Student: The target is an SDR family NAD(P)-dependent oxidoreductase from Actinomycetes.

Target sequence: ADSAAEQGAALADGTLHIVVNNAGVTAPAMFGATTVDSMRRLYDIHVLGTFNCAQAALPYLPTDGTGRIINVTSSAGLTGTLGQVNYSAAKAAIVGITKSLARELARKNVLVNALAPLAATPMTTTIRTDEKFAAQMLNRIPLRRWAEPDEVAGAFVFLASDAASFVTGQVLPVDGGMVM

Starting binder: SLSALSLSLFSFEALILVDRKERVLLVVVRFGDRFAAFAGLINDPIKLEVVSATDDRIVFRSDKPVKVPGLTLDPNGELEVTIDGDRVTIRRR

Predicted structure:
């Protein structure tokens, strides 16, 4: 319950907010050990969090072509990940929310997209026993490196800007080419 | 297994504020203990430097002026973003 509170920013004073629910909450387990409670928890955090933030923002979104909703999904929601049926389901649901809202809000000149970012805090000295795993993960990334935070932030800036004025209903992986 | 564990170590949070009247943007992105931010005009924001960060408070600084209505930051001025539950406070220091 407390860990589910990381839902994105609150709206304020009539400014437009593009709310992003991106908490890193997961509950990994192989399918046979995945509980209904973990499915519900990740649904509440990720899916309802995204839904609630978008719905709360709706009255404040401008209709002059500058309105934006930018959701956050994951490679797990695009391709699936072993041990993450609950997280993958929740992140895939955000793709559905994104596309449905994009269609509905187009007539209001509001654009709705999602990012699927991949970035990590590099593991410290305790990761030396896992160097093979880190190398295997990097082999799946054509650019052969993790993103810096500003490389992902730039994608948010783009989708919020006028440069993205003809982009709606899209899911953009920002992952160095891992998911295509 | 290790693949499931490594996915749980990656976290990402973002805050995006856009002033509909003044076309001002603030984007703050967090990956674990690392942050990045852009602020200013929505079509030409300036990258901010991180001065300090905790789980609920980040202080940014800009080498360049940010001169937009509602968010004016002189060079080397500091911008504090505080997150308290669902409330975000932005304060010039």
């Amino acid at each position: 319950a407390d860990s589910a509170a990381e839902q994105g920013a609150a709206l304020a004073d009539g400014t437009l907010h593009i709310v992003v629910n991106n908490a890193g909450v997961t509950a990994p387990a192989m399918f046979g050990a995945t509980t209904v409670d973990s499915m519900r928890r990740l649904y509440d955090i990720h899916v309802l969090g995204t839904f609630n933030c978008a719905q709360a923002a709706l009255p404040y979104l401008p209709t002059d072509g500058t309105g934006r909703i930018i959701n956050v999904t994951s490679s797990a929601g695009l391709t699936g990940t072993l041990g993450q049926v609950n997280y993958s389901a929740a992140k895939a649901a955000i793709v559905g929310i994104t596309k449905s809202l994009a269609r509905e809000l187009a007539r209001k000149n509001v654009l709705v997209n999602a990012l699927a970012p991949l970035a990590a805090t590099p593991m410290t000295t305790t990761i030396r026993t896992d160097e093979k795993f880190a190398a295997q993960m990097l082999n799946r990334i054509p650019l052969r490196r993790w993103a810096e935070p500003d490389e992902v932030a730039g994608a948010f800036v783009f989708l919020a800007s006028d440069a993205a004025s003809f982009v709606t209903g899209q899911v953009l992986p920002v992952d160095g080419g891992m998911v295509m | 297994s290790l693949s499931a564990l490594s996915l749980s170590l990656f976290s990402f949070e973002a805050l995006i504020l856009v002033d509909r009247k003044e076309r001002v943007l603030l984007v703050v992105v967090r990956f674990g203990d690392r942050f990045a931010a852009f602020a200013g005009l929505i079509n030409d924001p300036i990258k901010l430097e991180v001065v300090s960060a905790t789980d609920d408070r980040i202080v940014f600084r800009s080498d360049k002026p940010v001169k937009v209505p509602g968010l004016t930051l002189d060079p080397n001025g500091e911008l504090e973003v505080t997150i308290d539950g669902d409330r975000v406070t932005i304060r010039r220091r």

Tutor: All structures and outcomes here are predicted rather than measured, so real binding may differ.

Student: The binder's Ser3, in its first helix, has no steady target contact. Does asparagine in place of Ser3 make this binder stickier?

Tutor: No, it is predicted to be less sticky. The mutant cannot be placed reliably on the target, so contacts offer no explanation.

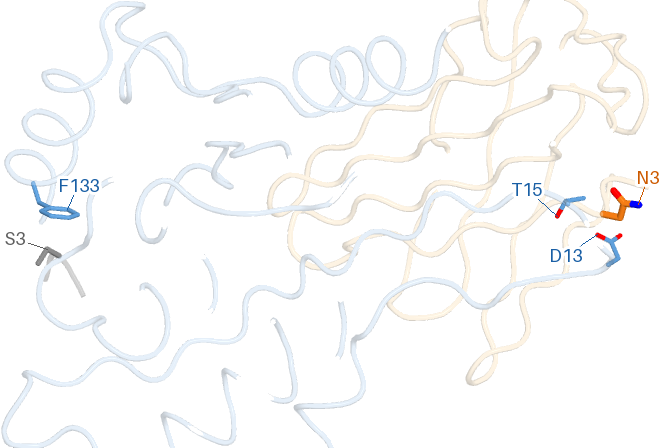
Asparagine (orange) in place of Ser3 (gray), overlaid on the parent's pose, with target Asp13, Thr15 and Phe133 in blue. These views use one predicted model apiece and draw its polar contacts as dashes; the text counts only contacts that most of the models share.

Student: Binder Arg34 forms a salt bridge with target Glu148 and rests on Pro149, while binder Asp86 has no lasting contact. Would tyrosine in place of Arg34, with valine in place of Asp86, be a gain or a loss?

Tutor: A predicted loss, with no dependable pose. Giving up the charge pair may hurt, but either edit could be responsible.

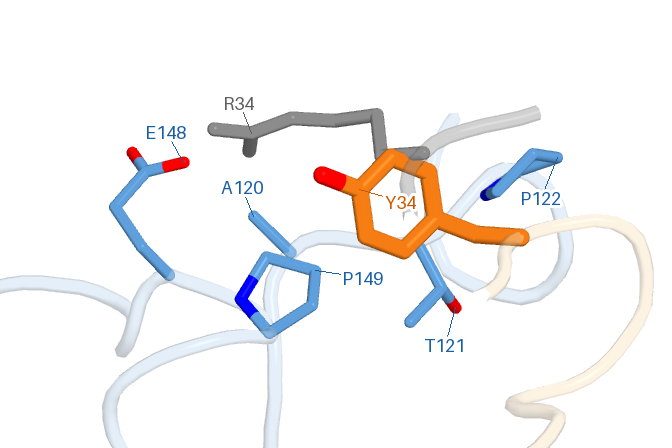
Tyrosine in place of Arg34, with target Glu148 and Pro149.

Student: What's the binding outcome of isoleucine in place of Val28, a second-strand residue with no regular target partner?

Tutor: A computed improvement, and this becomes the parent sequence. Isoleucine finds no partner either. The binder shifts, its Arg20 leaving target Pro62 and its Ile42 leaving target Ala160. These contacts don't explain the gain.

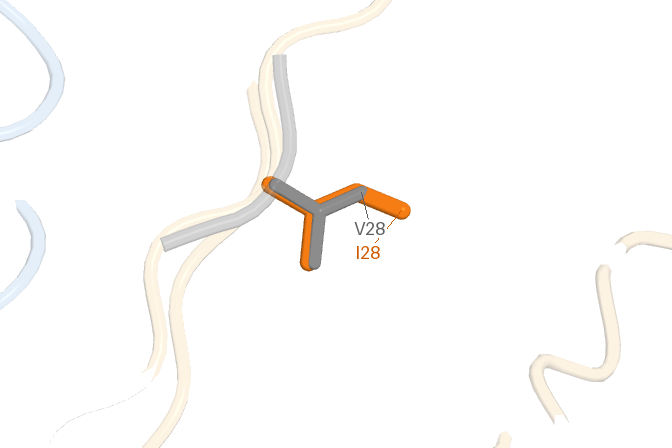
Isoleucine in place of Val28, with no target residue close enough to show.

Student: Binder Leu17 grazes target Leu16, His17 and Ile18, and binder Asn43 hydrogen-bonds to the backbone and side chain of target Asp162. Say whether tyrosine in place of Leu17, with histidine in place of Asn43, raises binding.

Tutor: It doesn't; it lowers predicted binding. The tyrosine meets target Ala12, but the histidine holds nothing steadily. Losing the Asp162 bonds is a plausible cause, though the edits aren't separated.

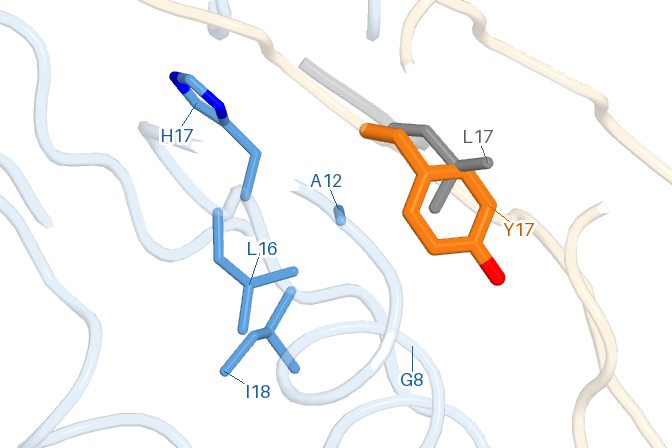
Tyrosine in place of Leu17, with target Ala12, Leu16, His17 and Ile18.

Student: Phe31, on the binder's second strand, lies against target Pro117, Ala119, Thr121 and Val152. Is the mutant with methionine in place of Phe31 an improvement or a regression?

Tutor: A modelled improvement, so the edit is kept. Methionine contacts target Pro149 and Val152, and binder Arg20 reaches target Thr15. A flexible chain may fit this patch more easily than a rigid ring.

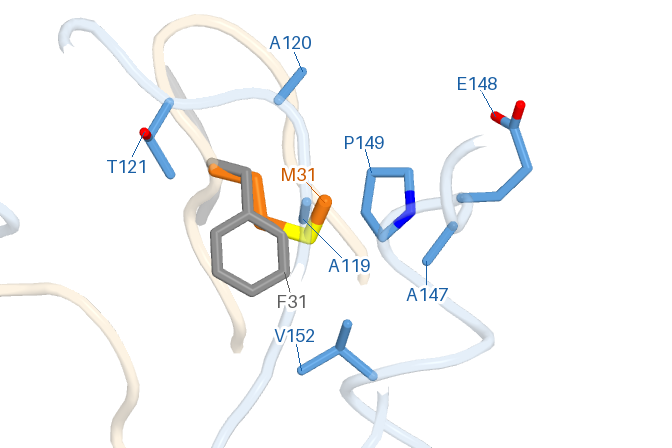
Methionine in place of Phe31, with target Ala119, Thr121, Pro149 and Val152.

Student: In the binder's loops, Ser11 touches target Ala23 and Asn43 still bonds to target Asp162. Does glutamine in place of Ser11, with arginine in place of Asn43, make the binder stickier?

Tutor: No, far less sticky in the prediction, and no trustworthy pose emerges. This again suggests that asparagine's short amide suits Asp162, but the glutamine could also be to blame.

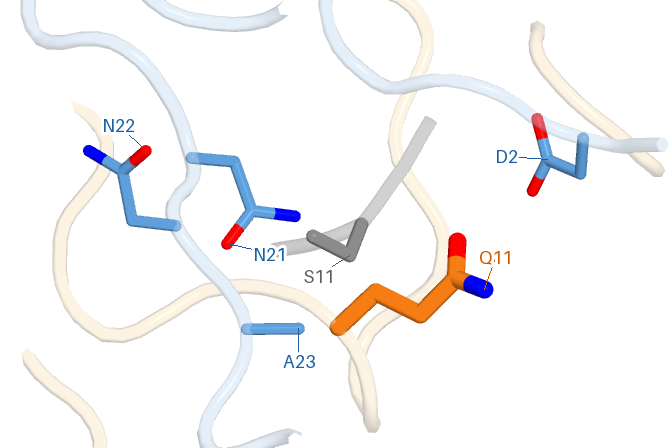
Glutamine in place of Ser11, with target Asn21, Asn22 and Ala23.

Student: Binder Arg20, in a loop, touches target Thr15 and Pro62, while binder Phe35 skims target Pro149. Would tyrosine in place of Arg20, with isoleucine in place of Phe35, be a gain or a loss?

Tutor: A predicted gain, and both edits join the parent sequence. The tyrosine nestles among target Thr15, Leu16, His17, Leu61, Pro62, Thr66 and Gly67, and hydrogen-bonds to the backbone of Arg68. The isoleucine still only skims Pro149. As the pose shifts, binder Val27 picks up target Phe156. Tyrosine seems the likelier contributor, offering both a broad ring for packing and a polar tip.

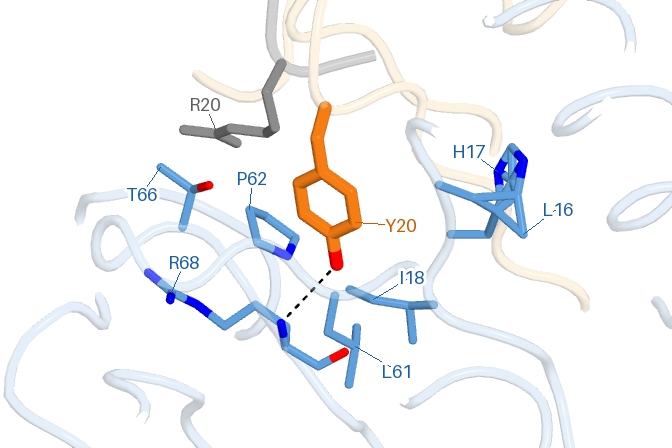
Tyrosine in place of Arg20, with target Leu16, His17, Leu61, Pro62 and Arg68.

Student: Binder Glu22 has no steady contact, whereas Phe38, on the third strand, covers target Asp150, Ala153 and Val157. What's the outcome of lysine in place of Glu22 with leucine in place of Phe38?

Tutor: A large reduction in expected binding, leaving the pose uncertain. Leucine may be too small to cover that target helix, although the charge reversal could matter too.

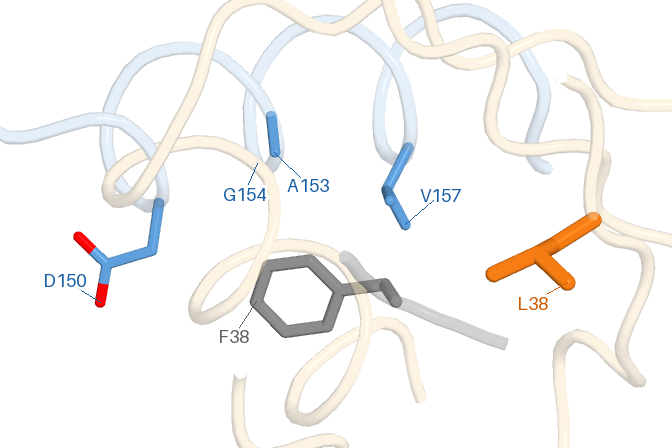
Leucine in place of Phe38, overlaid on the parent's pose, with target Asp150, Ala153 and Val157.

Student: Binder Tyr20 fills the site around target Leu16 and Pro62. Say whether lysine in place of Tyr20 raises binding.

Tutor: It doesn't; computed binding falls. Lysine retains only target Pro62, and the backbone hydrogen bond between binder Val18 and target His17 disappears. New packing by binder Phe12 apparently cannot compensate. Together with the arginine result, this suggests the site prefers an aromatic ring to a long, positive chain.

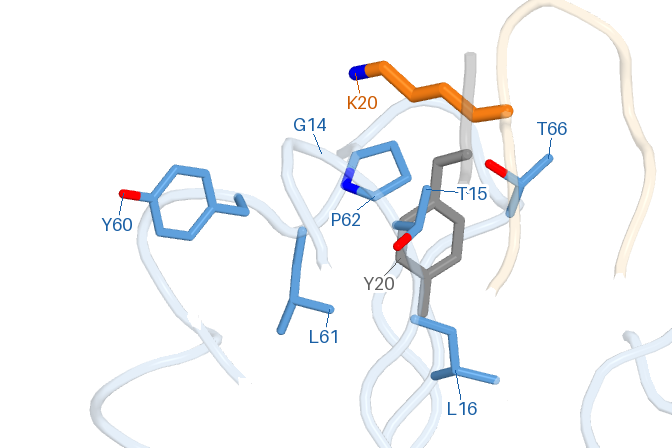
Lysine in place of Tyr20, with target Thr15, Leu16, Leu61 and Pro62.

Student: Leu25, on the binder's second strand, brushes target Ala160. Is isoleucine in place of Leu25 an improvement or a regression?

Tutor: Neither; it is predicted to perform on par, so the parent sequence stays. Isoleucine brushes Ala160 too, although the binder loses contacts with target His17 and Asp13. So light a touch probably depends little on branching.

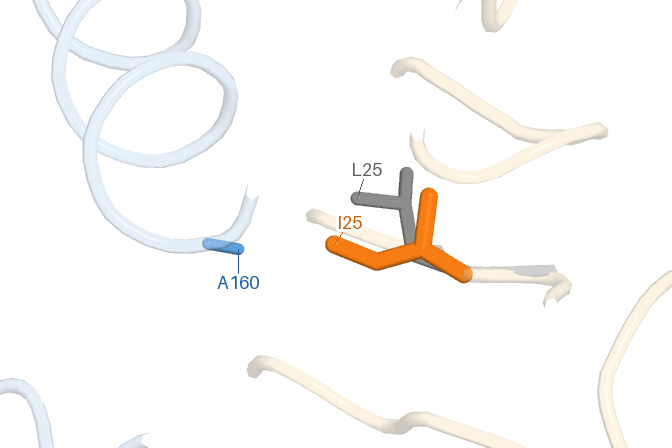
Isoleucine in place of Leu25, with target Ala160.

Student: Asp19, on the binder's first strand, only just reaches target Ala12 and Thr15. Does leucine in place of Asp19 make the binder stickier?

Tutor: No, it is modelled as far less sticky. Leucine grazes Thr15, but the binder moves: its Val18 loses the backbone bond, and its Tyr20 parts from target Leu16 and His17. Aspartate may help position its neighbours despite touching little itself.

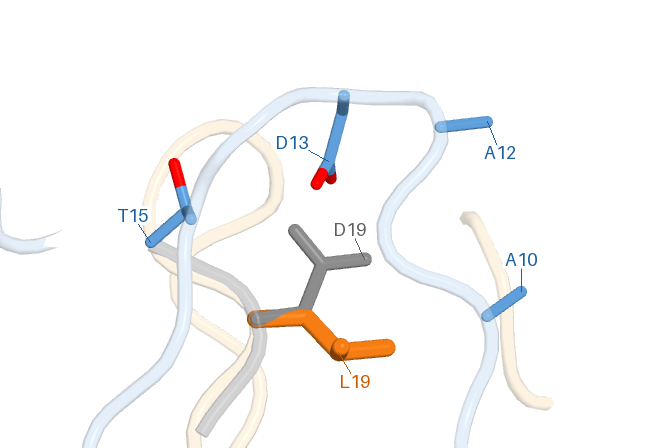
Leucine in place of Asp19, with target Ala12, Asp13 and Thr15.

Student: Binder Arg87, on the ninth strand, hydrogen-bonds through its backbone to target Ser3. Would glutamine in place of Arg87 be a gain or a loss?

Tutor: Neither one, by prediction, and it isn't kept. That bond goes, as do binder Val18's backbone bond and the salt bridge from binder Lys21 to target Asp13. None appears essential.

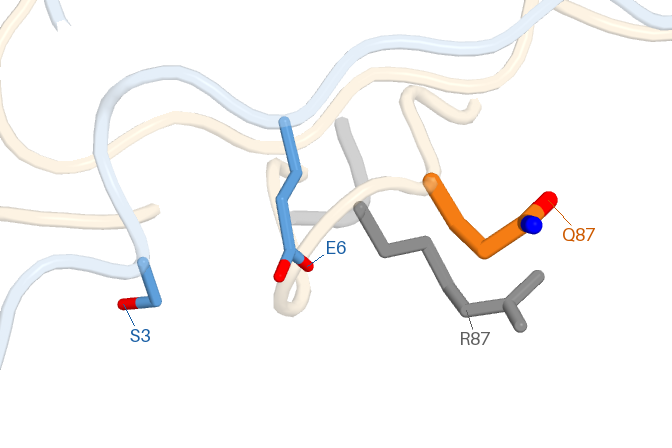
Glutamine in place of Arg87, with target Ser3 and Glu6.

Student: What's the binding outcome of valine in place of Leu2, a loop residue without lasting target contact?

Tutor: No meaningful shift is expected, so leucine stays. Valine also lacks a partner. Binder Phe12 gains target Pro117, Val152 and Phe156, while binder Tyr20 loses target Leu16 and His17, perhaps an even trade.

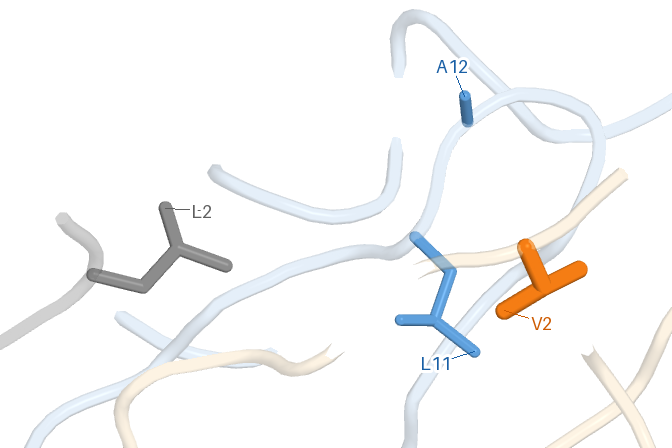
Valine in place of Leu2, with the parent overlaid on the new pose and target Leu11 and Ala12 shown.

Student: Binder Ala4 holds nothing steadily, and binder Arg23 forms a salt bridge with target Asp162. Say whether lysine in place of Ala4, with glutamine in place of Arg23, raises binding.

Tutor: It doesn't; predicted binding is flat, and neither edit is kept. The lysine finds no partner, and the glutamine merely grazes target Thr66. That salt bridge therefore looks dispensable.

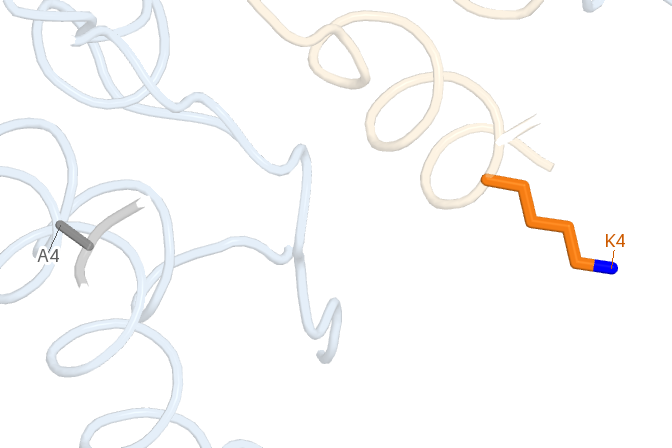
Lysine in place of Ala4, with the parent overlaid on the new pose and no target residue near enough to show.

Student: Binder Met31 now lies against target Ala119, Ala120, Glu148 and Pro149. Is aspartate in place of Met31, with serine in place of the unengaged Ala4, an improvement or a regression?

Tutor: Neither; it is computed to be on par, and the parent sequence stands. Serine stays unengaged. Aspartate contacts target Ala119 and Ala120 and hydrogen-bonds to the latter's backbone, which may offset the lost packing.

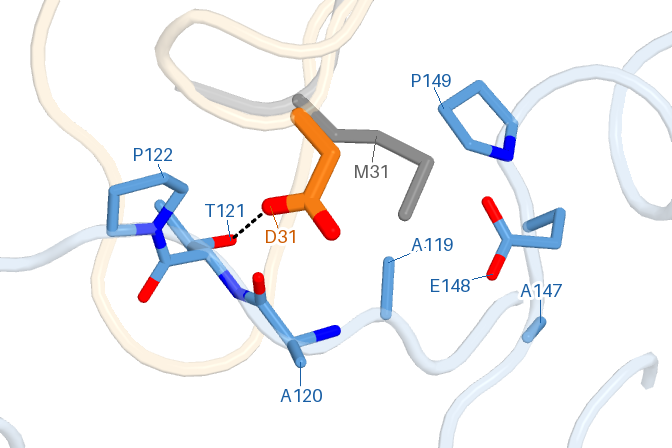
Aspartate in place of Met31, with target Ala119, Ala120, Glu148 and Pro149.

Student: Does tyrosine in place of Asp19, which lightly touches target Ala12 and Thr15, make the binder stickier?

Tutor: No, less sticky, as modelled. The new ring rests on target His17, but binder Tyr20 loses target Leu61 and Gly67, and binder Lys21 loses its salt bridge. As with leucine, a bulkier, uncharged residue here seems to unsettle the adjoining loop.

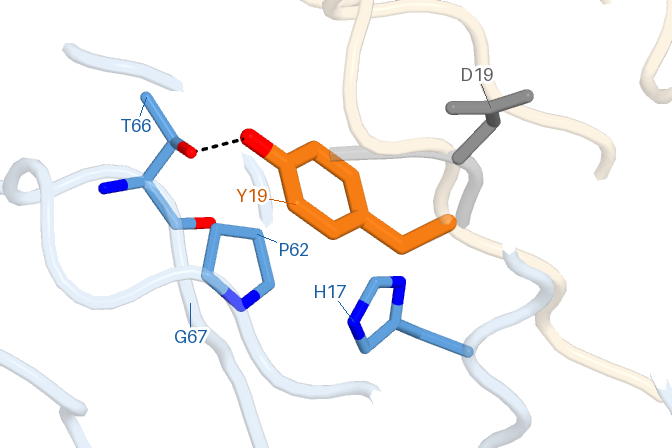
Tyrosine in place of Asp19, with the parent overlaid on the new pose and target His17, Pro62, Thr66 and Gly67 shown.

Student: Ile16, on the binder's first strand, sits against target Ile70 and Phe156. Would leucine in place of Ile16 be a gain or a loss?

Tutor: Neither one in the prediction, so isoleucine remains. Leucine keeps Ile70, loses Phe156 and forms a backbone hydrogen bond with target Ile18. Either hydrophobic shape seems acceptable.

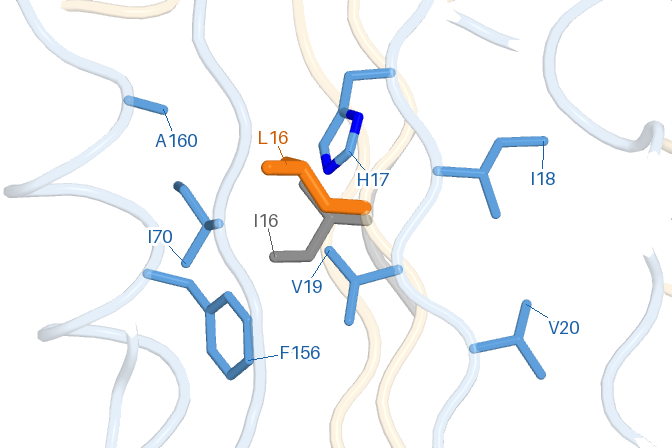
Leucine in place of Ile16, with target Ile18, Ile70 and Phe156.

Student: Ala36, on the binder's third strand, presses against target Pro149 and Asp150. What's the binding outcome of histidine in place of Ala36?

Tutor: A large predicted reduction. Histidine touches the same residues, but the pose changes: binder Lys47 loses its packing against target Asp150, binder Val27 leaves target Phe156, and binder Lys21 loses its salt bridge. The ring probably needs more room than this close contact allows.

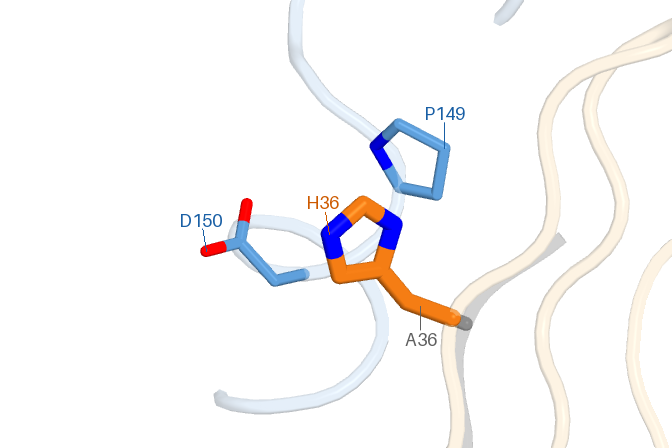
Histidine in place of Ala36, with target Pro149 and Asp150.

Student: Which design comes out best?

Tutor: The one with isoleucine in place of Val28, methionine in place of Phe31, tyrosine in place of Arg20 and isoleucine in place of Phe35. It is predicted to bind far better than the start, with a confidently modelled interface.

Final binder: SLSALSLSLFSFEALILVDYKERVLLVIVRMGDRIAAFAGLINDPIKLEVVSATDDRIVFRSDKPVKVPGLTLDPNGELEVTIDGDRVTIRRR

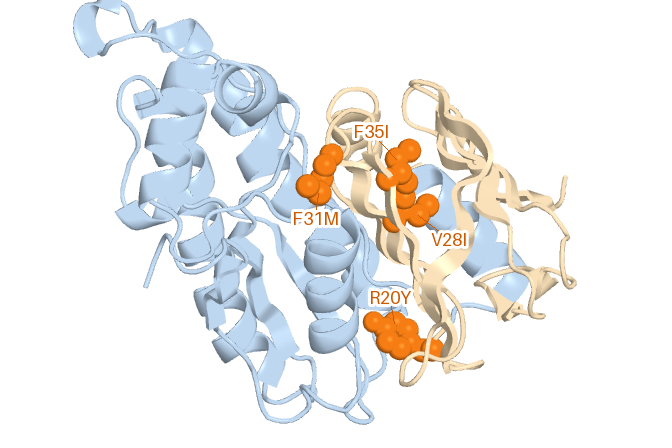
The final complex, with the target pale blue, the binder pale orange and side chains that differ from the start as orange spheres.

Student: What does this target want from a binder?

Tutor: The predictions favor hydrophobic strands, with binder Ala14, Ile16, Val27, Val29 and Phe38 covering the target helix around Ala153, Phe156 and Val157. They favor tyrosine at binder position 20, packed near target Leu16 and Pro62 and bonded to the backbone of Arg68, and a small side chain at binder position 36. At binder position 31, methionine does better than phenylalanine, and aspartate appears tolerated. Isoleucine at 28 helps for reasons the contacts don't reveal.

Around that core, it seems prudent to keep binder Arg34 paired with target Glu148 and binder Asn43 with target Asp162, although the evidence for both, as for Phe38, comes from paired edits. The predictions argue against bulk at binder position 36, a long positive chain at 20, and large uncharged replacements for Asp19, however little it touches the target.